The site on the CdiI immunity protein domain-containing protein from Micrococcales posed a problem of mixed chemistry. Its largely helical surface placed aliphatic and aromatic side chains among charged ones, so a binder had to cover nonpolar patches without stranding the polar groups beside them. The starting design was a 70-residue minibinder with two helices joined by a loop.

Target: MSDFTYQGPADIDRAIGYFVGLDDSEKDALAVIEFDGVIDELQAEYEKASADPAYRPTDDFLVRLGDYLGMAGDSATA

Starting design: SMSNAEVIARLRRNIRKIIEIIVLLRKLIEPLRAAGGPDDPSVRSLEENVPKALRILDILRAKLQRYLNQ

Backbone model:
């Protein structure tokens, strides 16, 4: 499937369903599920950085966050 | 299948969540930038996520607007 072509109300429901996680098989359930997870992780990182001037997020966290938001944006376009 | 109202509600919820992510990114960047400066690698990495999150927000708002215009 190259482009999602808008055809009417049923296509909107399908596109929004795909994007907002109505169909887990398309996946990126990660895009939907990880919004809550990303919020929790960012809050935890903020609290650690606020408590300790020497704290730095791990490279694993930084890579996962960037990959997640990039993939979520690509899924939202589809 | 989901009703039109339920779809709109989910879009609004996800818009709020992505806005919260943007707020938290800025809040996390502030102390890291203060301690390590603008060239700190963690700061650079986190700052790259702001335009990614803004892209998601723009897409979600455009989809919501299309639903509301029907």
């Amino acid at each position: 499937m190259s482009d999602f072509t808008y055809q009417g109300p049923a296509d909107i429901d399908r596109a929004i369903g795909y994007f907002v996680g109505l169909d887990d098989s398309e996946k990126d359930a990660l895009a939907v599920i990880e919004f809550d997870g990303v919020i929790d992780e960012l809050q935890a990182e903020y609290e650690k950085a606020s408590a300790d001037p020497a704290y730095r997020p791990t490279d694993d966290f930084l890579v996962r966050l960037g990959d997640y938001l990039g993939m979520a944006g690509d899924s939202a376009t589809a | 299948s989901m009703s039109n109202a339920e779809v709109i509600a989910r879009l609004r919820r996800n818009i709020r969540k992505i806005i919260e992510i943007i707020v938290l990114l800025r809040k996390l960047i502030e102390p890291l930038r203060a301690a390590g400066g603008p060239d700190d690698p963690s700061v650079r990495s986190l700052e790259e996520n702001v335009p990614k999150a803004l892209r998601i927000l723009d897409i979600l708002r455009a989809k919501l607007q299309r639903y509301l215009n029907q």

All structures and binding outcomes here were computed by a predictive model, and none was measured experimentally. Each candidate was made from the incumbent, the best design up to that point, and compared with it. Swaps always refer to the binder.

## Candidate 1

L25K, L32V and R55A together gave a far poorer predicted binder. The model could not place it reliably, so only the old contacts were informative. Binder Leu25 had rested against target Leu42, and Leu32 against target Ala49, Arg56 and Pro57. Arg55, on the second helix, had formed a salt bridge to target Asp74 and a hydrogen bond to Thr77. Charging a nonpolar contact, shortening another and removing an ion pair could each have been costly.

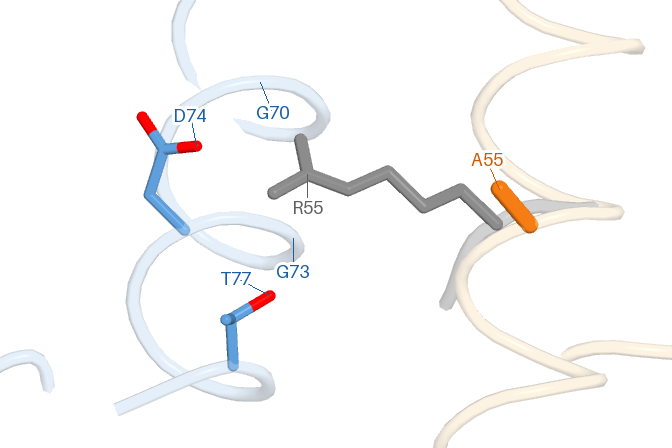
R55A laid onto the earlier design's pose near target Asp74 and Thr77, with the old side chain gray, the new one orange and target residues blue. Only one of the repeated predictions is pictured each time, with dashes for its possible hydrogen bonds; some don't hold up in repeat predictions, and the text doesn't count them.

## Candidate 2

With V7A and L25F, the candidate ranked far worse. Position 7 made no consistent contact before or after. Phe25 kept the contact with target Leu42 and also reached Leu65 and Leu69, while the binder moved. The ring may have been too bulky for this space between helices, although V7A was not tested separately.

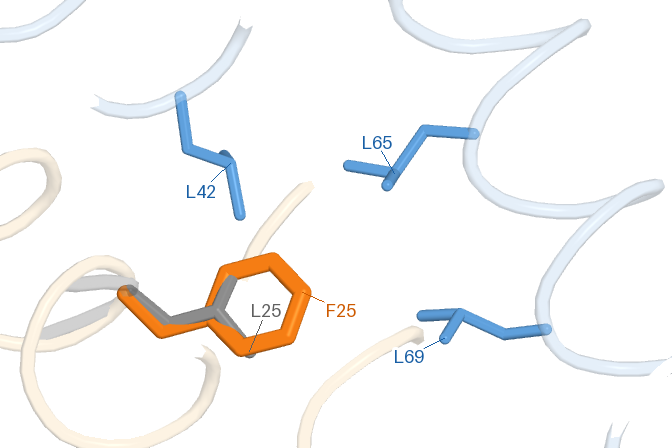
L25F near target Leu42, Leu65 and Leu69, with the old binder laid onto the new pose.

## Candidate 3

The combination of K27M, L32R and S45I was a much poorer predicted binder, with no dependable placement. Binder Lys27 had lain against target Tyr46, and Ser45 against target Leu62. An arginine at position 32 would have brought positive charge close to target Arg56, a plausible liability, but the other two swaps could also have contributed.

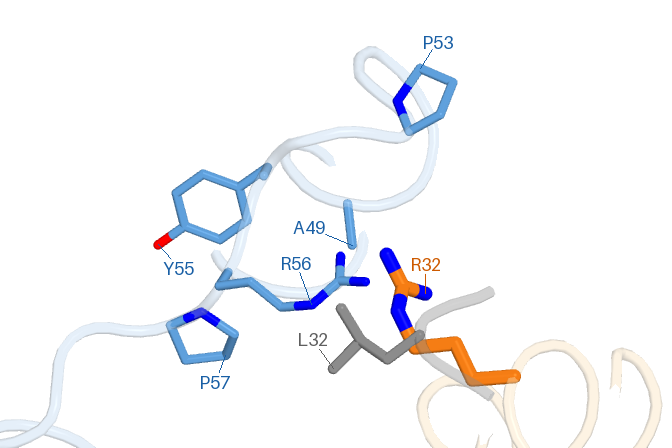
L32R laid onto the earlier design's pose near target Ala49, Arg56 and Pro57.

## Candidate 4

L24W alone ranked far worse. Binder Leu24, on the first helix, had fitted against target Ile39, Leu42 and Gln43, and with tryptophan there the complex could not be modelled with confidence. This single swap suggested that a surface suited to leucine did not readily accommodate a broad, rigid indole.

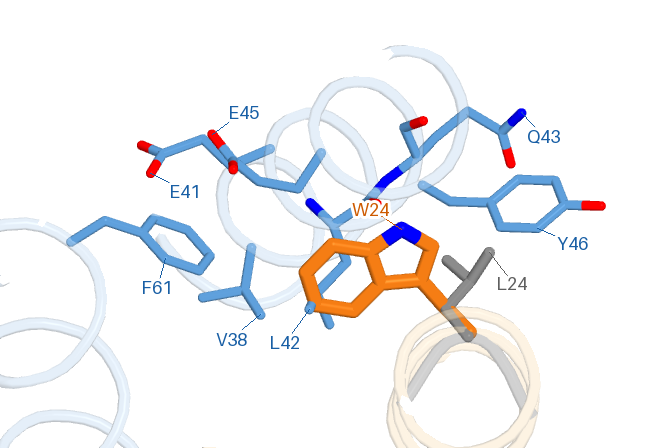
L24W laid onto the earlier design's pose near target Leu42, Gln43 and Tyr46.

## Candidate 5

Pairing L28V with S42W produced a poorer predicted binder. Leu28 had contacted target Glu45, and in the altered pose Val28 also met target Leu42 and Tyr46. Binder Ser42 had only grazed the target, whereas Trp42 lay against the Arg56 and Pro57 loop and hydrogen-bonded to the Pro57 backbone. These added contacts did not explain the decline.

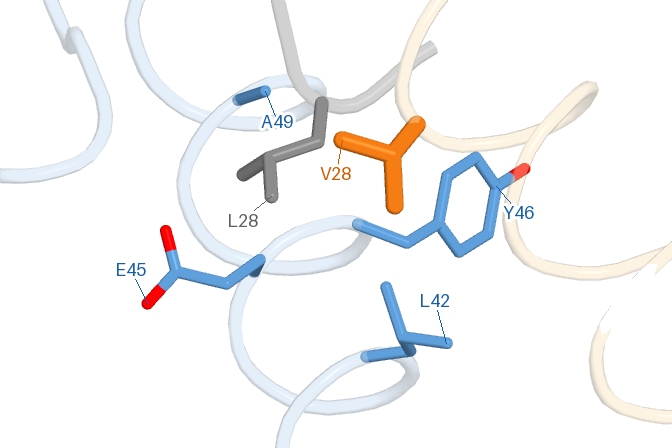
L28V near target Leu42, Glu45, Tyr46 and Ala49.

## Candidate 6

V7A, I21Y and L24W ranked far below the incumbent, and the binder's position was uncertain. Ile21 had occupied a nonpolar patch formed by target Phe35, Val38 and Ile39, where tyrosine would have added bulk and a hydroxyl. Because L24W had been so damaging alone, the result said little about the other swaps.

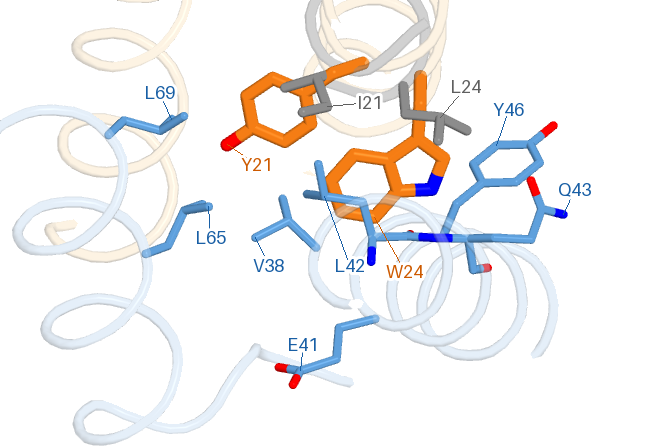
I21Y and L24W laid onto the earlier design's pose near target Val38, Leu42 and Gln43.

## Candidate 7

I56L and L60M, both on the second helix, left the ranking about unchanged. Leu56 kept target Ala72 and Gly73 but exchanged Leu69 for Phe35, and Met60 met Ile33 and Phe35 in place of Phe19. As the binder resettled, its Arg10 gained a hydrogen bond to the target Ala31 backbone and its Lys63 reached target Leu30, while Arg55 lost its bond to target Thr77. Gains and losses apparently balanced, and the swaps were not kept.

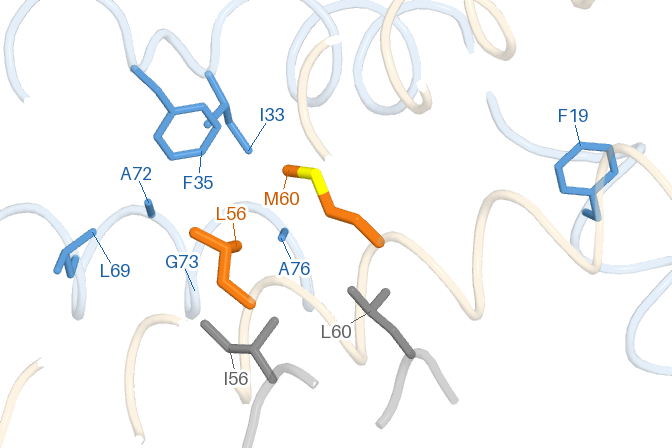
I56L and L60M near target Phe19, Ile33, Phe35, Leu69 and Ala72.

## Candidate 8

Introducing L28P and R66N made a far poorer predicted binder that could not be positioned reliably. Binder Arg66 had made no lasting contact, while Leu28 had lain against target Glu45. Proline lacks the amide hydrogen that a helix needs, so distortion of the first helix was the likelier cause.

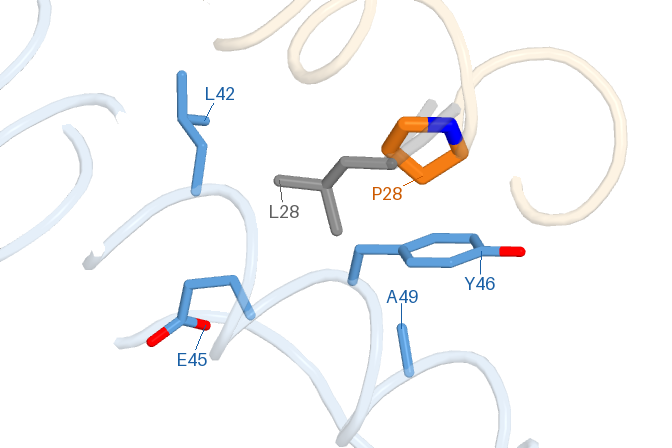
L28P laid onto the earlier design's pose near target Glu45 and Tyr46.

## Candidate 9

V7T and N14Q ranked better, and this candidate became the incumbent. Thr7 brushed target Leu22, where valine had made no consistent contact. Asn14 had rested on target Phe35, whereas Gln14 only skimmed Phe35 and Ala31 in a changed pose. Such light contacts did not account for the gain. Glutamine generally suits helices better than asparagine, which may have helped, but neither swap was isolated.

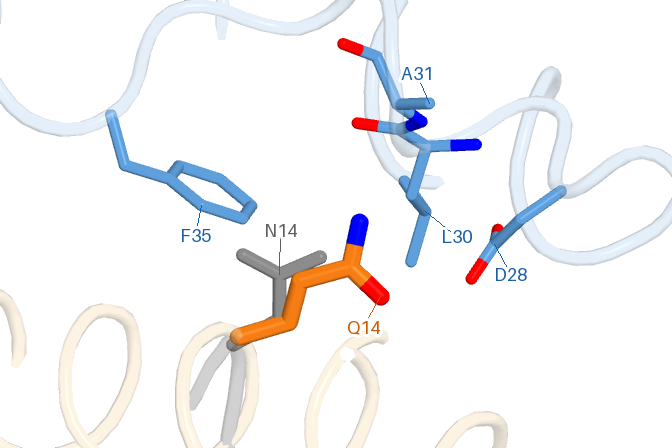
N14Q near target Ala31 and Phe35, with the old binder laid onto the new pose.

## Candidate 10

The candidate bearing I56F and L68I ranked far worse. Binder position 68 had no consistent target partner in either form. Isoleucine at position 56 had originally met target Leu69, Ala72 and Gly73, whereas Phe56 touched Leu30, Phe35, Ala72 and Ala76 in a displaced pose. Since leucine had been tolerated here, the ring's size was a plausible problem where the helices approached closely.

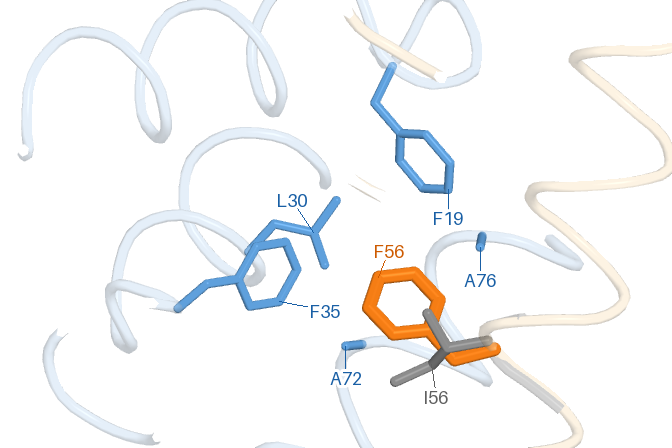
I56F near target Leu30, Phe35, Ala72 and Ala76, with the old binder laid onto the new pose.

## Candidate 11

I18V, K63Q and Q70R yielded a poorer predicted binder. Although the pose changed, Val18 still touched target Phe35, Gln63 preserved the hydrogen bond to the target Ala76 backbone, and position 70 remained unengaged. The contacts offered no clear explanation.

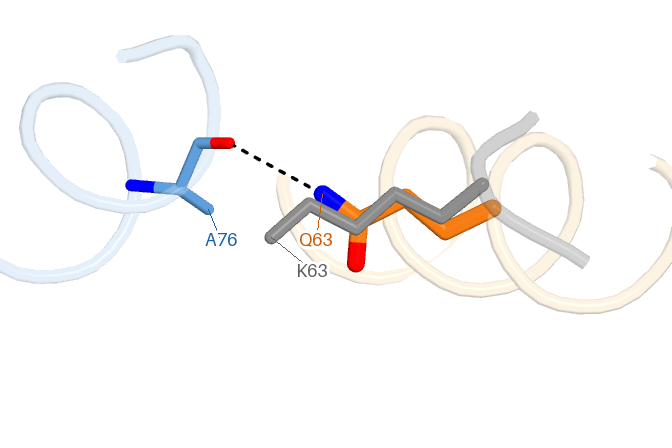
K63Q near target Ala76, with the old binder laid onto the new pose.

## Candidate 12

P31V on its own gave a better predicted binder and was carried forward. Pro31, late in the first helix, had made only glancing contact with target Ala49. Val31 settled against both Tyr46 and Ala49, and as the binder adjusted, its Ala35 reached target Pro53. Valine probably helped by covering more nonpolar surface, and perhaps by restoring a backbone hydrogen-bond donor to the helix.

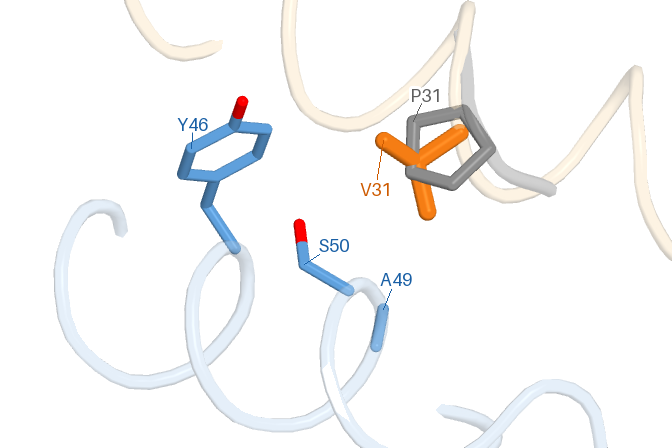
P31V near target Tyr46, Ala49 and Ser50.

## Candidate 13

Together, L24W, K27M and K52Y ranked far worse. Trp24 lost target Ile39 and reached Tyr46, while binder Leu25 came away from target Leu42, consistent with the indole disturbing the neighboring fit. Met27 remained against Tyr46. Tyr52 retained target Leu69 but lacked the hydrogen bond from lysine to the Gly66 backbone, a possible further cost.

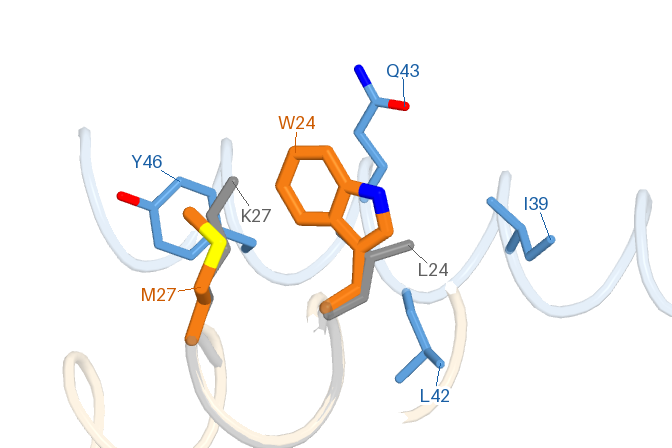
L24W and K27M near target Ile39, Leu42, Gln43 and Tyr46, with the old binder laid onto the new pose.

## Candidate 14

A poorer predicted binder resulted from L32T, S42Y and L46I. Thr32 kept target Arg56 but lost Ala49 and Pro57, Tyr42 leaned on Arg56 and Leu62, and Ile46 moved from Leu62 to Pro57. Binder Asp40 and Ser45 lost their close contacts with Arg56 and Leu62, respectively. New contacts from the first helix to target Ile12, Ile16 and Phe19 suggested a reseating that did not repay these losses.

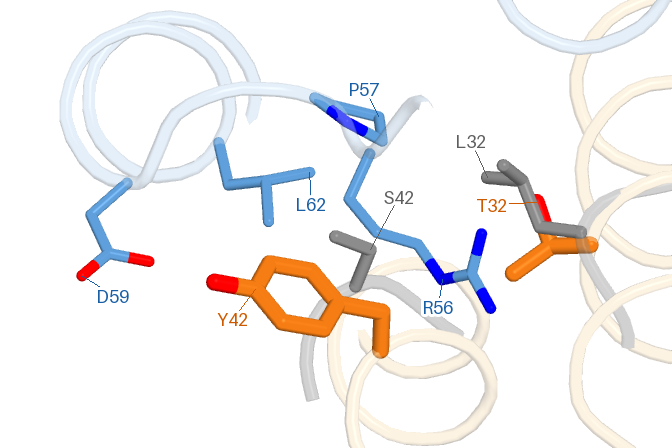
S42Y and L32T near target Arg56, Pro57 and Leu62, with the old binder laid onto the new pose.

## Candidate 15

K17R with R55L ranked worse. Arg17 preserved the salt bridge to target Asp36 and the contacts with Phe35 and Ile39. Leu55, however, had no lasting partner, where arginine had engaged target Gly73, Asp74 and Thr77. Loss of those interactions, including the salt bridge, was the more likely cause, despite a new contact between binder Tyr67 and target Lys27.

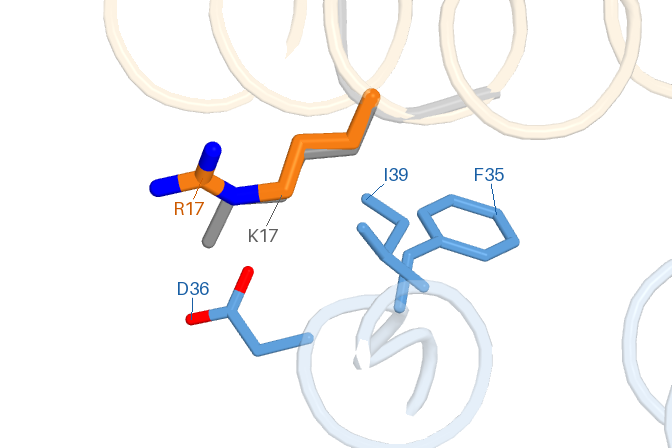
K17R near target Phe35, Asp36 and Ile39, with the old binder laid onto the new pose.

## Candidate 16

E20Q, S42A and I59A made a better predicted binder, which replaced the incumbent. Gln20 stayed against target Ile39, Ala42 still only grazed the target, and Ala59 kept Ala76 and Thr77. In the adjusted pose, binder Lys63 also lay against Ala76. Removing a negative charge near an acidic target, or letting the second helix sit closer, might have helped, but the swaps were not separated.

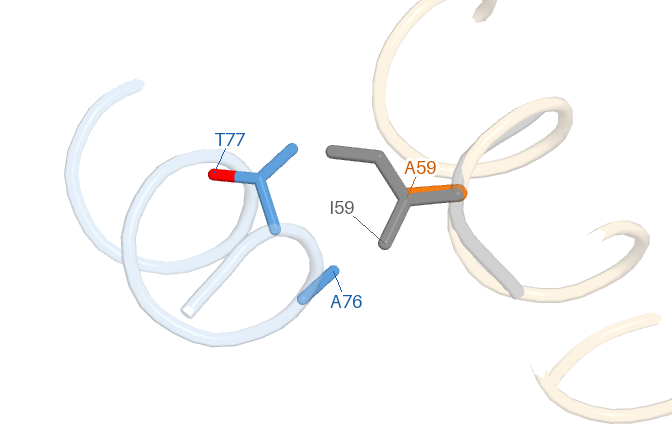
I59A near target Ala76 and Thr77, with the old binder laid onto the new pose.

## The resulting design

Candidate 16 was the best overall, carrying V7T, N14Q, E20Q, P31V, S42A and I59A. It ranked far better than the starting design, and its interface was predicted with confidence.

Final design: SMSNAETIARLRRQIRKIIQIIVLLRKLIEVLRAAGGPDDPAVRSLEENVPKALRILDALRAKLQRYLNQ

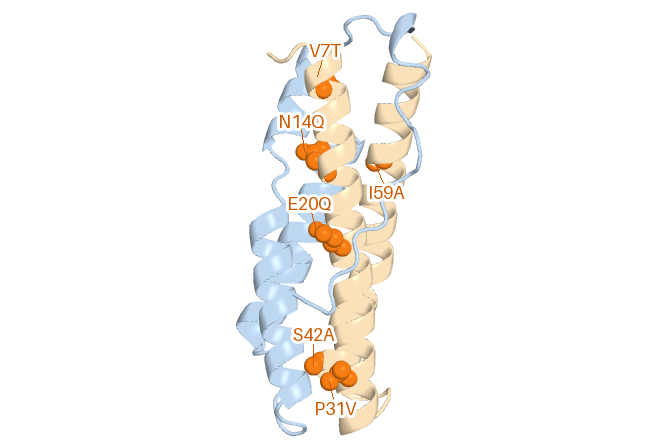
The final complex, with the target pale blue, the binder pale orange and side chains that differ from the start shown as orange spheres.

The predictions favored a ridge of aliphatic side chains on the binder's first helix. Ile18, Ile21, Leu24 and Leu25 covered target Phe35, Val38, Ile39 and Leu42, while Leu28, Val31 and Leu32 continued toward target Tyr46, Ala49 and Pro57. On the second helix, Leu46 met target Leu62, Ile56 met Leu69, and a small Ala59 sufficed against Ala76 and Thr77.

Around this core, the favored design kept complementary charges, pairing binder Lys17, Asp40 and Arg55 with target Asp36, Arg56 and Asp74, respectively. Binder Arg10, Lys52 and Lys63 hydrogen-bonded to the target backbone.

The clearest single-swap lessons from the predictions were to prefer valine to proline at position 31 and to avoid tryptophan at 24. Combined swaps argued more tentatively against aromatic rings at 25, 42 and 56, proline at 28, and replacing Leu32 or Arg55. Overall, the predictions favored modestly sized nonpolar side chains bordered by matched charges over bulkier ones that merely touched more of the target.